# Swapping residues in an antibody against a DUF3024 protein

The target is a DUF3024 domain-containing protein from Actinopolymorpha pittospori: MTINDALGAVEARLAARRDTSETYARKLKDRLDGLYETKVYELGDTWAVQVRYPQDRTTWLTIRCVMYDDKPHWEWSRWLRSIADGDDLEAVVVYLRRLFAGQLT

The starting antibody Fv (each chain numbered sequentially, with H: and L: marking heavy and light residues and target residues left unprefixed): VH: EVKLLESGGGLVKPGGSLKLSCTASGIRVRYDVMSWVRQIPEKRLEWVASINVEGETAYPDSVAGRFTISRDNVRNILYLQMSSLRSEDTALYYCARTNGPSYWGQGTLVTVSS VL: DIVMTQAAFSNPVTLGTSASISCRSTKSLTNANGRPYLYWYLQKPGQSPQLLIYQLYRRASGVPNRFSSSGSGTDFTLRISRVEAEDVGVYYCAQNEEGRITFGGGTKLEIK

A model of the two together, with the target as the first chain:
């Protein structure tokens, strides 16, 4: 394996992680459509979904799809507090319902 | 591969100031929770500063008002500005990414002595 | 702030047997979804802390499965099966509440 081959392999792995994060973020946006106003966008080396706060239209919650050990996780972007495993879209919905109802500590 | 490299440590007199730097690669400091943690040799680890994705900061009472964490998102560098230094601030200072699986640098030594 | 408490020394163990290291917090570490922000580190002399476990039960990359973590509420345990000489060092627990991190005092693993 040459140095150029090793660099190309690293670049391919990074691109695959970003593409996987995008797939999960778009799935989350699709699941949230009709429930909340959302945006999906690239955020650094990940993808994120913003959810407009129903009670304060100037406020957005940003949820990142973070890849840890090649596995997706949904994390709140402020302090990257874990919300759910990335394949559990329903857990994110439950979290948002509790958060917006004032039931989270 | 994530790498964090601290620099800027050294000898400073009580009441003095020092600015530590942490050059990061493999992560972008803008998109993670970054922290400074210090350790006196053979003593417990002590957290001293964090900065989140939105630029909010947190400090323990022991350094609040004297230390400021900041970052340069373009150069991918984390900073710790220390002022009004005391002998008890003498420690090895680590830069860390502290969300999810954490990563730590090797540390930079700050010695506060007259 | 949340105080994390560890004994300074483990119960001495024979190489090849199991060790347990305890950690207690002054406040329950369960987040809204029941996902604790508890970390375990090993620090060997002259080295930076090495991550073993994050978020209570997730092993960091490259950490062997003989390391495991359990607990809930305020009481947590790191278990090391088949202790090896390379496991000698100081073990720290830590919690992270919105960027505010507190560490236990460290527990030195003792070998008989």
């Amino acid at each position: 394996m040459t140095i150029n081959d090793a660099l190309g392999a690293v670049e391919a792995r990074l691109a695959a992680r970003r593409d996987t994060s995008e797939t999960y973020a778009r799935k989350l946006k699709d699941r949230l459509d009709g429930l909340y106003e959302t945006k999906v966008y690239e955020l650094g080396d990940t993808w994120a979904v913003q959810v407009r706060y129903p009670q304060d239209r100037t406020t957005w919650l940003t949820i990142r799809c973070v890849m840890y050990d090649d596995k997706p996780h949904w994390e709140w972007s402020r302090w990257l507090r874990s919300i759910a495993d990335g394949d559990d879209l329903e857990a994110v919905v439950v979290y948002l319902r509790r958060l917006f109802a004032g039931q989270l500590t | 591969e994530v790498k964090l490299l601290e620099s800027g440590g050294g000898l400073v007199k009580p009441g003095g100031s020092l600015k530590l730097s942490c050059t990061a690669s493999g992560i972008r400091v803008r998109y993670d929770v970054m922290s400074w943690v210090r350790q006196i040799p053979e003593k417990r680890l002590e957290w001293v500063a964090s900065i989140n994705v939105e630029g909010e900061t947190a400090y323990p009472d022991s350094v609040a008002g004297r230390f400021t964490i900041s970052r340069d998102n373009v150069r991918n560098i984390l900073y710790l500005q220390m002022s009004s230094l005391r002998s008890e601030d003498t420690a090895l200072y680590y830069c860390a990414r502290t969300n999810g699986p954490s990563y730590w640098g090797q540390g930079t030594l700050v010695t506060v002595s007259s | 702030d949340i105080v994390m408490t560890q004994a300074a020394f483990s119960n001495p163990v024979t190489l090849g047997t199991s060790a347990s290291i305890s950690c207690r917090s002054t406040k329950s570490l369960t987040n809204a979804n029941g996902r604790p922000y508890l970390y375990w580190y090993l620090q060997k002399p002259g080295q930076s802390p090495q991550l073993l476990i994050y978020q209570l039960y997730r092993r960091a990359s490259g950490v062997p499965n003989r390391f495991s973590s359990s607990g809930s509420g305020t009481d947590f345990t790191l278990r090391i099966s088949r202790v090896e000489a390379e496991d000698v060092g100081v073990y720290y627990c830590a919690q992270n509440e919105e960027g505010r991190i507190t560490f236990g005092g460290g527990t030195k693993l003792e070998i008989k």

All structures and binding effects here are computational estimates, and none has been tested by experiment.

## Candidate 1

H:I51M + H:N52K + L:G99P replaces H:Asn52, which hydrogen-bonds to the target's Arg78 backbone and touches Trp79, and two residues that graze Trp79. Predicted binding is reduced, so the starting antibody remains the working design. No reliable complex emerges; lysine may be too long for this spot, though any of the swaps could be responsible.

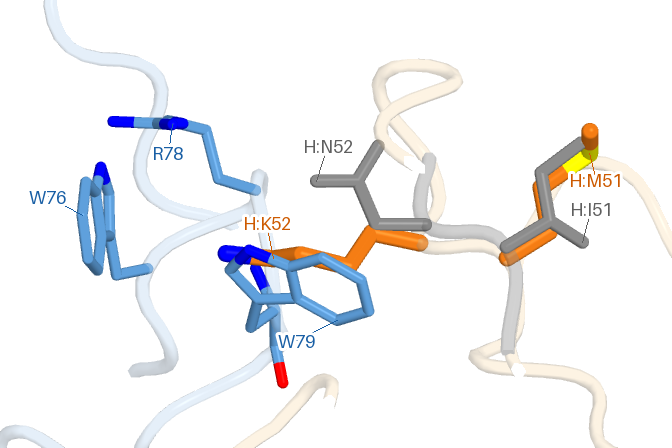
H:N52K and H:I51M overlaid on the earlier pose, with old side chains gray, new ones orange, and target Trp76, Arg78 and Trp79 blue. Here and below, any dashes link polar atoms that lie close in one sampled model; some don't hold up in repeat predictions, and the text doesn't count them.

## Candidate 2

H:V53L + H:N99G changes two neighbors of target Leu80. H:Val53 also makes a backbone hydrogen bond with Arg78, and H:Asn99 bonds to Tyr68. The calculation favors the pair, which becomes the working design.

Both bonds disappear, but H:Leu53 still rests on Leu80, and H:Arg28 gains a salt bridge to Asp45. Glycine may let the loops settle differently, offsetting a new approach between the positive charges of H:Arg97 and target Arg64.

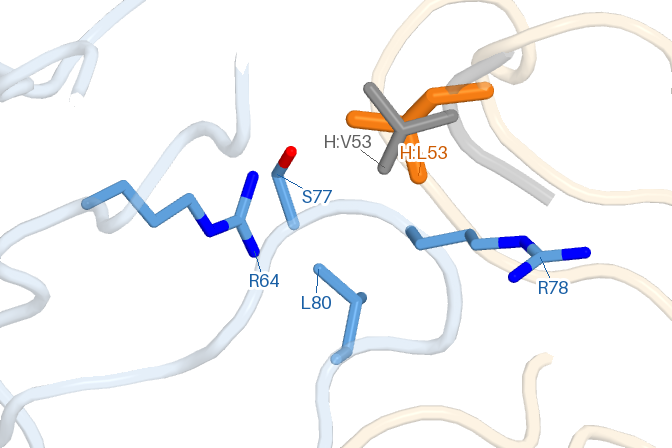
H:V53L beside target Arg64, Ser77, Arg78 and Leu80.

## Candidate 3

H:R28Y + L:Q55S replaces the arginine paired with target Asp45 and a glutamine touching Ser82. The result is a large predicted loss. The new contacts are uncertain, but tyrosine cannot supply the salt bridge's positive charge, which may contribute.

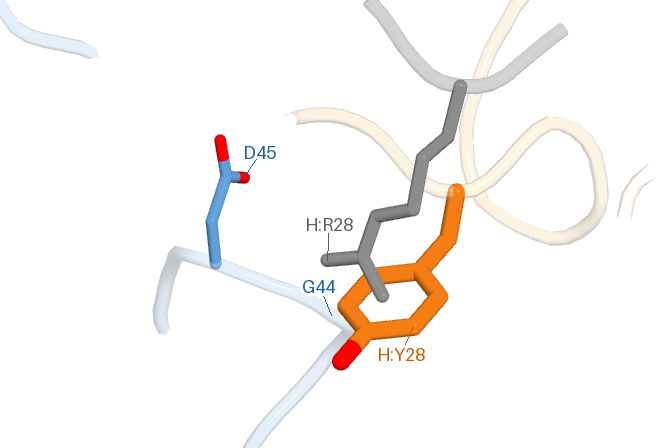
H:R28Y near target Gly44 and Asp45.

## Candidate 4

H:R28N + H:L53A + H:P101D alters the partners of target Asp45, Leu80 and Tyr68, respectively. This candidate is predicted to bind far worse and has no dependable placement. Giving up a charge pair along with nonpolar packing is a plausible cause.

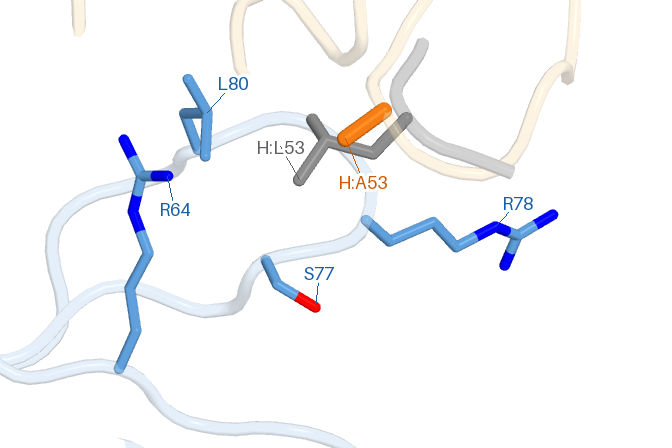
H:L53A overlaid on the earlier pose, near target Ser77 and Leu80.

## Candidate 5

In H:V33T + L:A32P + L:Y37V, the original valine touches target Trp79 and Leu80, the alanine touches Arg98 and Leu104, and the tyrosine lies against Arg81 while bonding to the Ser82 backbone. The calculation strongly disfavors the set, leaving the geometry unresolved. Added polarity beside Leu80, a stiffened loop or the missing tyrosine could each be costly.

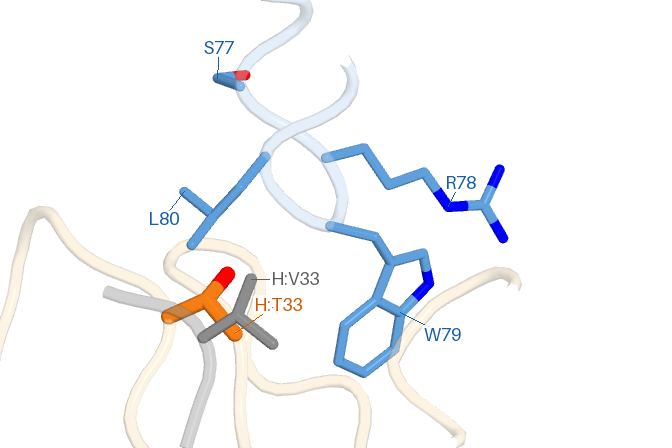
H:V33T beside target Trp79 and Leu80.

## Candidate 6

H:P101I + L:A32V changes the proline against target Tyr68 and the alanine against Arg98 and Leu104. It is predicted to diminish binding. Without a trustworthy structure, one can only suspect that these branched side chains fit poorly.

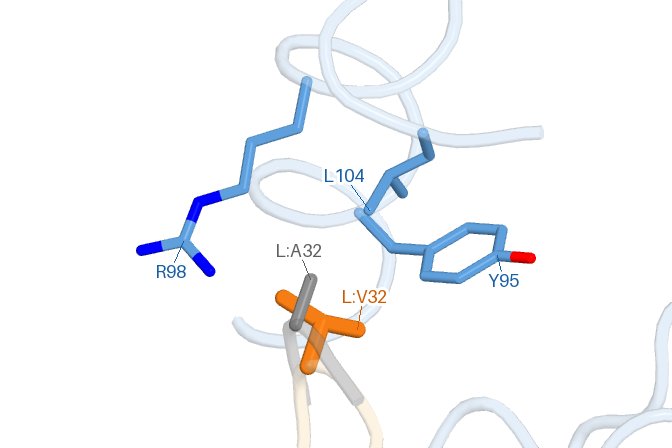
L:A32V near target Tyr95, Arg98 and Leu104.

## Candidate 7

H:V33F + H:L53D + L:N33M replaces two heavy-chain contacts with target Leu80 and an asparagine bonded to the Ile83 backbone. Predicted binding is reduced.

The antibody shifts. H:Phe33 still touches Trp79 and Leu80, and H:Asp53 bonds to the Thr62 and Arg78 backbones, but L:Met33 finds no lasting partner. The Asp45 salt bridge and H:Tyr31's bond to Arg64 also vanish, and the new contacts apparently fail to compensate.

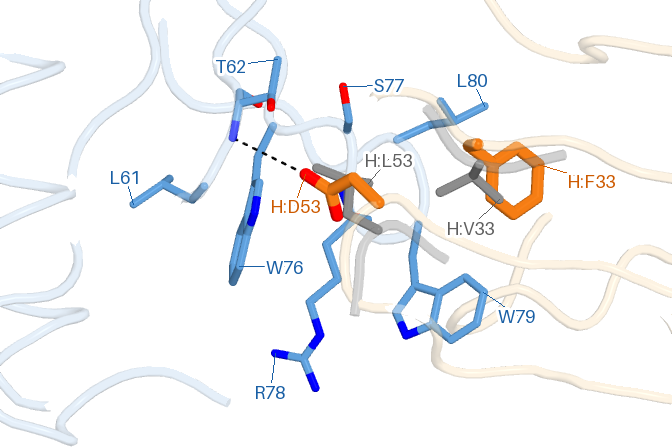
H:L53D and H:V33F near target Thr62, Arg78, Trp79 and Leu80, with the old binder overlaid on the new pose.

## Candidate 8

H:N52G + H:A58V + L:E98Y replaces the asparagine bonded to target Arg78, an alanine without steady contacts, and a glutamate that touches Trp79 and pairs with Arg81. Predicted binding is improved, and all three swaps carry forward.

H:Val58 and L:Tyr98 meet Trp79, with the tyrosine also reaching Arg78, Arg81 and Thr105. H:Glu56 trades its Arg78 salt bridge for contact with Trp79. Glycine may make room for this regrouping around the tryptophan.

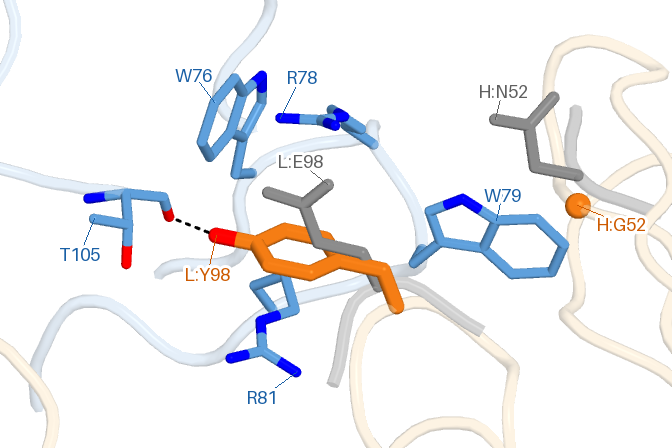
L:E98Y and H:N52G around target Arg78, Trp79, Arg81 and Thr105.

## Candidate 9

H:Y31T + H:E54Y + L:R58E changes a tyrosine against target Leu43 and Gly44, a glutamate bonded to Ser77, and an arginine paired with Asp85. A large predicted loss follows, with no convincing complex. Placing a negative charge beside Asp85 is one likely liability.

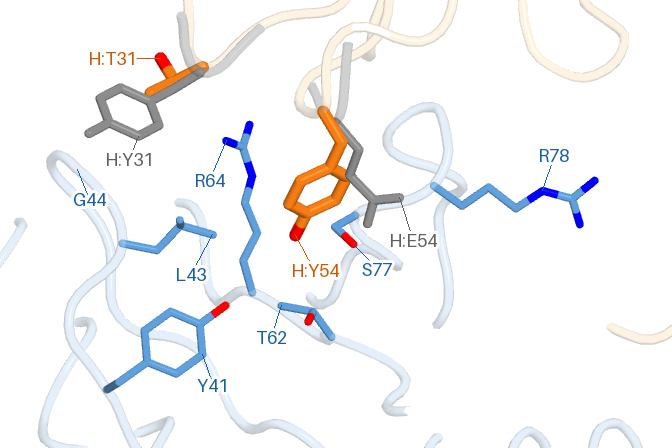
H:Y31T and H:E54Y overlaid on the earlier pose, near target Leu43, Gly44 and Ser77.

## Candidate 10

H:P101A + L:N33T + L:R35A alters the proline on target Tyr68, the asparagine bonded to the Ser82 and Ile83 backbones, and another arginine paired with Asp85. Predicted binding is sharply reduced. The arrangement is uncertain, but the replacements may be too short to reach those partners.

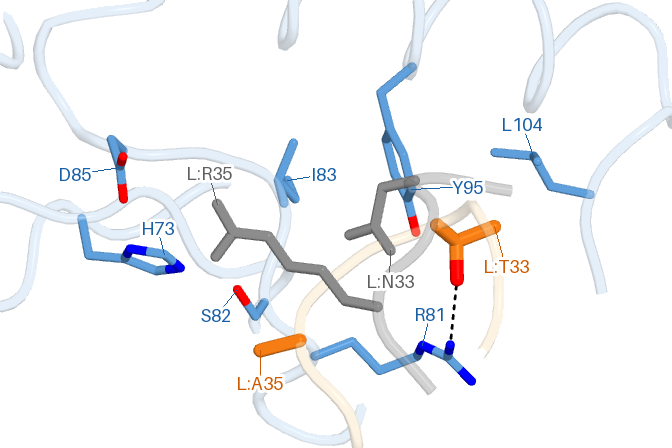
L:N33T and L:R35A near target Ser82, Ile83 and Asp85.

## Candidate 11

H:E56I + L:Y37G replaces the glutamate against target Trp79 and the tyrosine against Arg81 and Ser82. The pair is strongly disfavored by the calculation and cannot be placed reliably. Glycine offers neither a ring nor a hydroxyl, which could explain part of the loss.

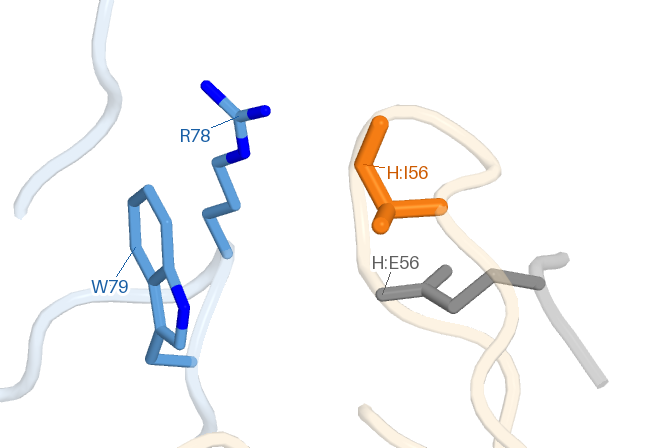
H:E56I beside target Arg78 and Trp79.

## Candidate 12

H:Y31I + L:Y37R + L:Y54T removes three tyrosines: the first touches target Leu43 and Gly44, the second touches Arg81 and Ser82, and the third grazes Tyr68. The candidate is predicted to bind far worse.

The modeled antibody moves elsewhere, with H:Ile31 on Arg13, L:Arg37 paired with Glu11 and L:Thr54 unengaged. Losing the aromatic contacts probably undermines the original site, so the new salt bridge is little reassurance.

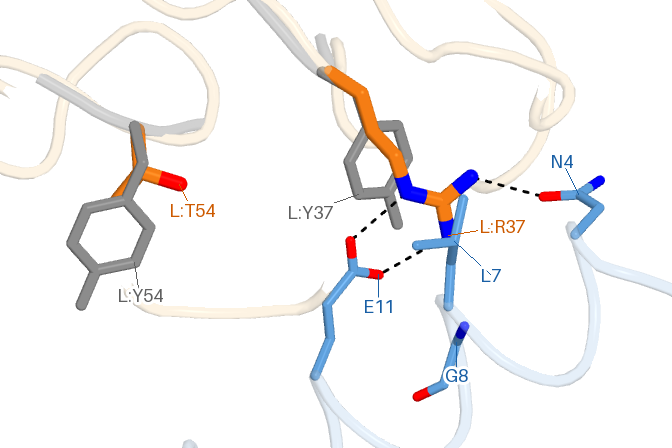
L:Y37R and L:Y54T with target Asn4, Leu7 and Glu11, the old binder overlaid on the new pose.

## Candidate 13

H:E56S + L:G99I changes the glutamate resting on target Trp79 and a glycine that only brushes it. The predicted loss is large, and no clear binding mode remains. Serine may cover too little of the ring, or isoleucine may crowd the light-chain loop.

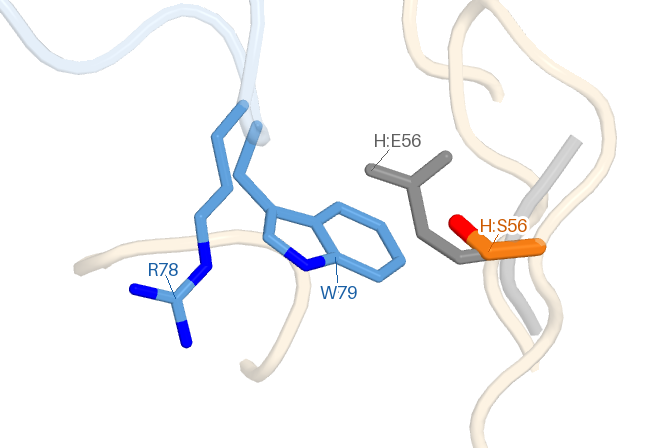
H:E56S overlaid on the earlier pose, beside target Arg78 and Trp79.

## Candidate 14

H:V58A + L:Y98E reverses two swaps from candidate 8, both at positions touching target Trp79. Predicted binding is essentially unchanged, and the working design keeps valine and tyrosine.

Both restored residues contact Trp79, and L:Glu98 regains its Arg81 salt bridge, perhaps balancing the lost ring. Because H:Gly52 remains, this comparison points to H:N52G as the main source of the earlier gain.

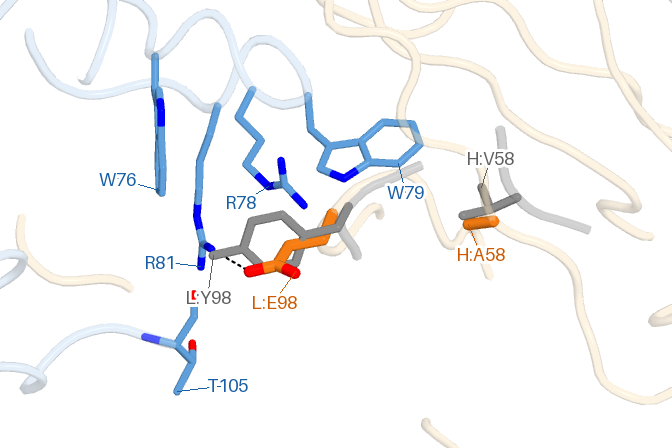
L:Y98E and H:V58A near target Trp79, Arg81 and Thr105.

## Candidate 15

H:E56L + L:R58T replaces the glutamate on target Trp79 and an arginine paired with Asp85. It is predicted to diminish binding greatly, leaving no credible structure to inspect. Threonine cannot preserve the salt bridge, though the heavy-chain swap may matter too.

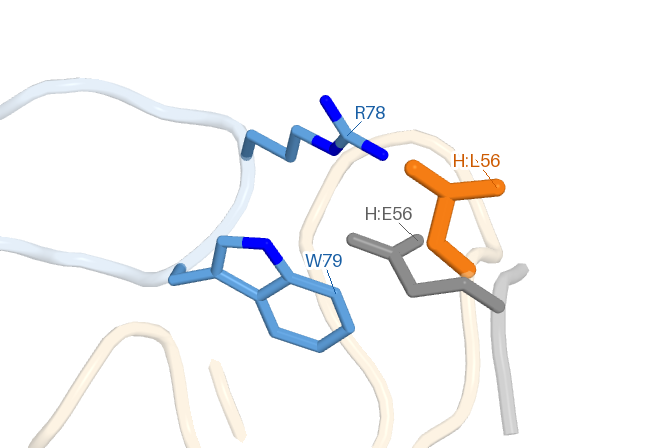
H:E56L beside target Arg78 and Trp79.

## Candidate 16

H:S102T + L:A32F changes a serine with no steady partner and an alanine that touches target Leu104 and bonds through its backbone to Arg98. The pair is predicted to boost binding and joins the working design.

H:Thr102 stays unengaged, while L:Phe32 spreads across Val94, Tyr95, Arg98 and Leu104. The ring is the likelier contributor, though it is not tested alone. Its broad face may cover this helix in a way that proline and valine cannot.

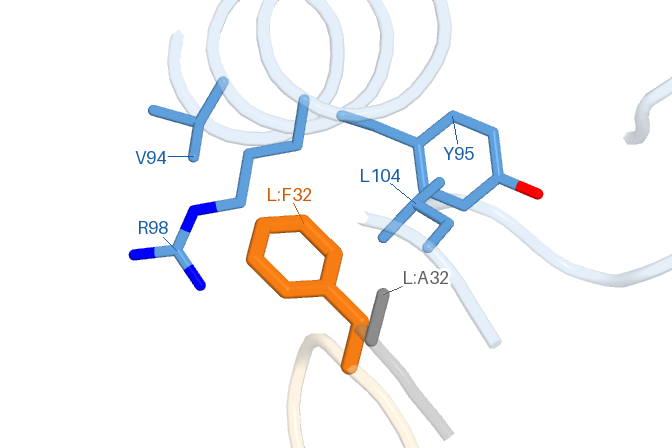
L:A32F with target Val94, Tyr95, Arg98 and Leu104.

## Candidate 17

L:R35I + L:Y54H + L:L56N replaces an arginine touching target Ala84 and paired with Asp85, a tyrosine grazing Tyr68, and a leucine without stable contacts. The outcome is a predicted gain, and the swaps are kept.

L:Ile35 lies along Ser82, Ile83 and Ala84, while neither L:His54 nor L:Asn56 holds a contact. L:Gln55 gains a hydrogen bond to Ser82 as H:Arg97 loses one to Tyr68. Packing along the strand may outweigh the lost salt bridge, especially since L:Arg58 still pairs with Asp85.

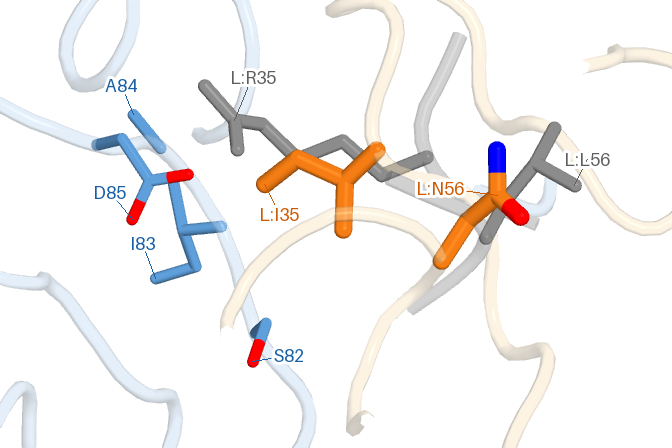
L:R35I and L:L56N with target Ser82, Ile83, Ala84 and Asp85.

## What this target wants

Candidate 17 is the best overall, predicted to bind far better than the start: VH: EVKLLESGGGLVKPGGSLKLSCTASGIRVRYDVMSWVRQIPEKRLEWVASIGLEGETVYPDSVAGRFTISRDNVRNILYLQMSSLRSEDTALYYCARTGGPTYWGQGTLVTVSS VL: DIVMTQAAFSNPVTLGTSASISCRSTKSLTNFNGIPYLYWYLQKPGQSPQLLIHQNYRRASGVPNRFSSSGSGTDFTLRISRVEAEDVGVYYCAQNEYGRITFGGGTKLEIK

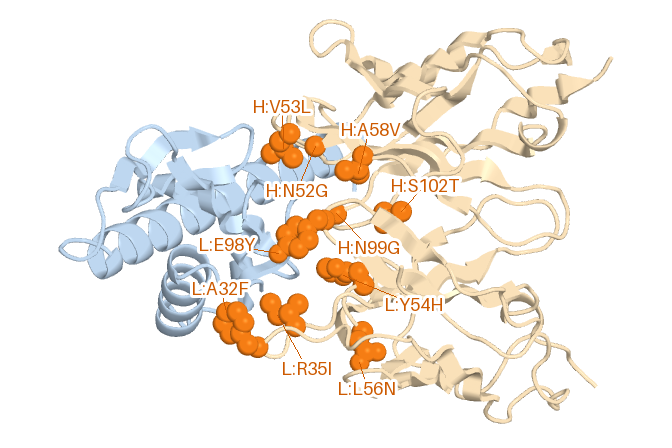
The final complex, with the target pale blue, the binder pale orange and side chains that differ from the start as orange spheres.

The predictions favor close packing along target residues Ser77 to Asp85. H:Val33, H:Leu53 and H:Glu56 cover the Trp79 and Leu80 patch, with a tiny glycine favored at H:52. Either tyrosine or glutamate appears acceptable at L:98. Along the strand, nonpolar L:Ile35 accompanies L:Asn33 and L:Tyr37, whose polar groups bond to the target backbone.

Around this core, the calculations favor aromatic rings at H:31, against Leu43, and at L:32, against the Val94 to Arg98 helix. They also favor proline at H:101 beside Tyr68, and arginines at H:28 and L:58 for Asp45 and Asp85.

Candidates that remove those arginines or replace H:Tyr31, H:Glu56, H:Pro101, L:Asn33 or L:Tyr37 are consistently predicted to bind worse. Such swaps look best avoided, although each comes alongside other changes and its individual cost remains an inference.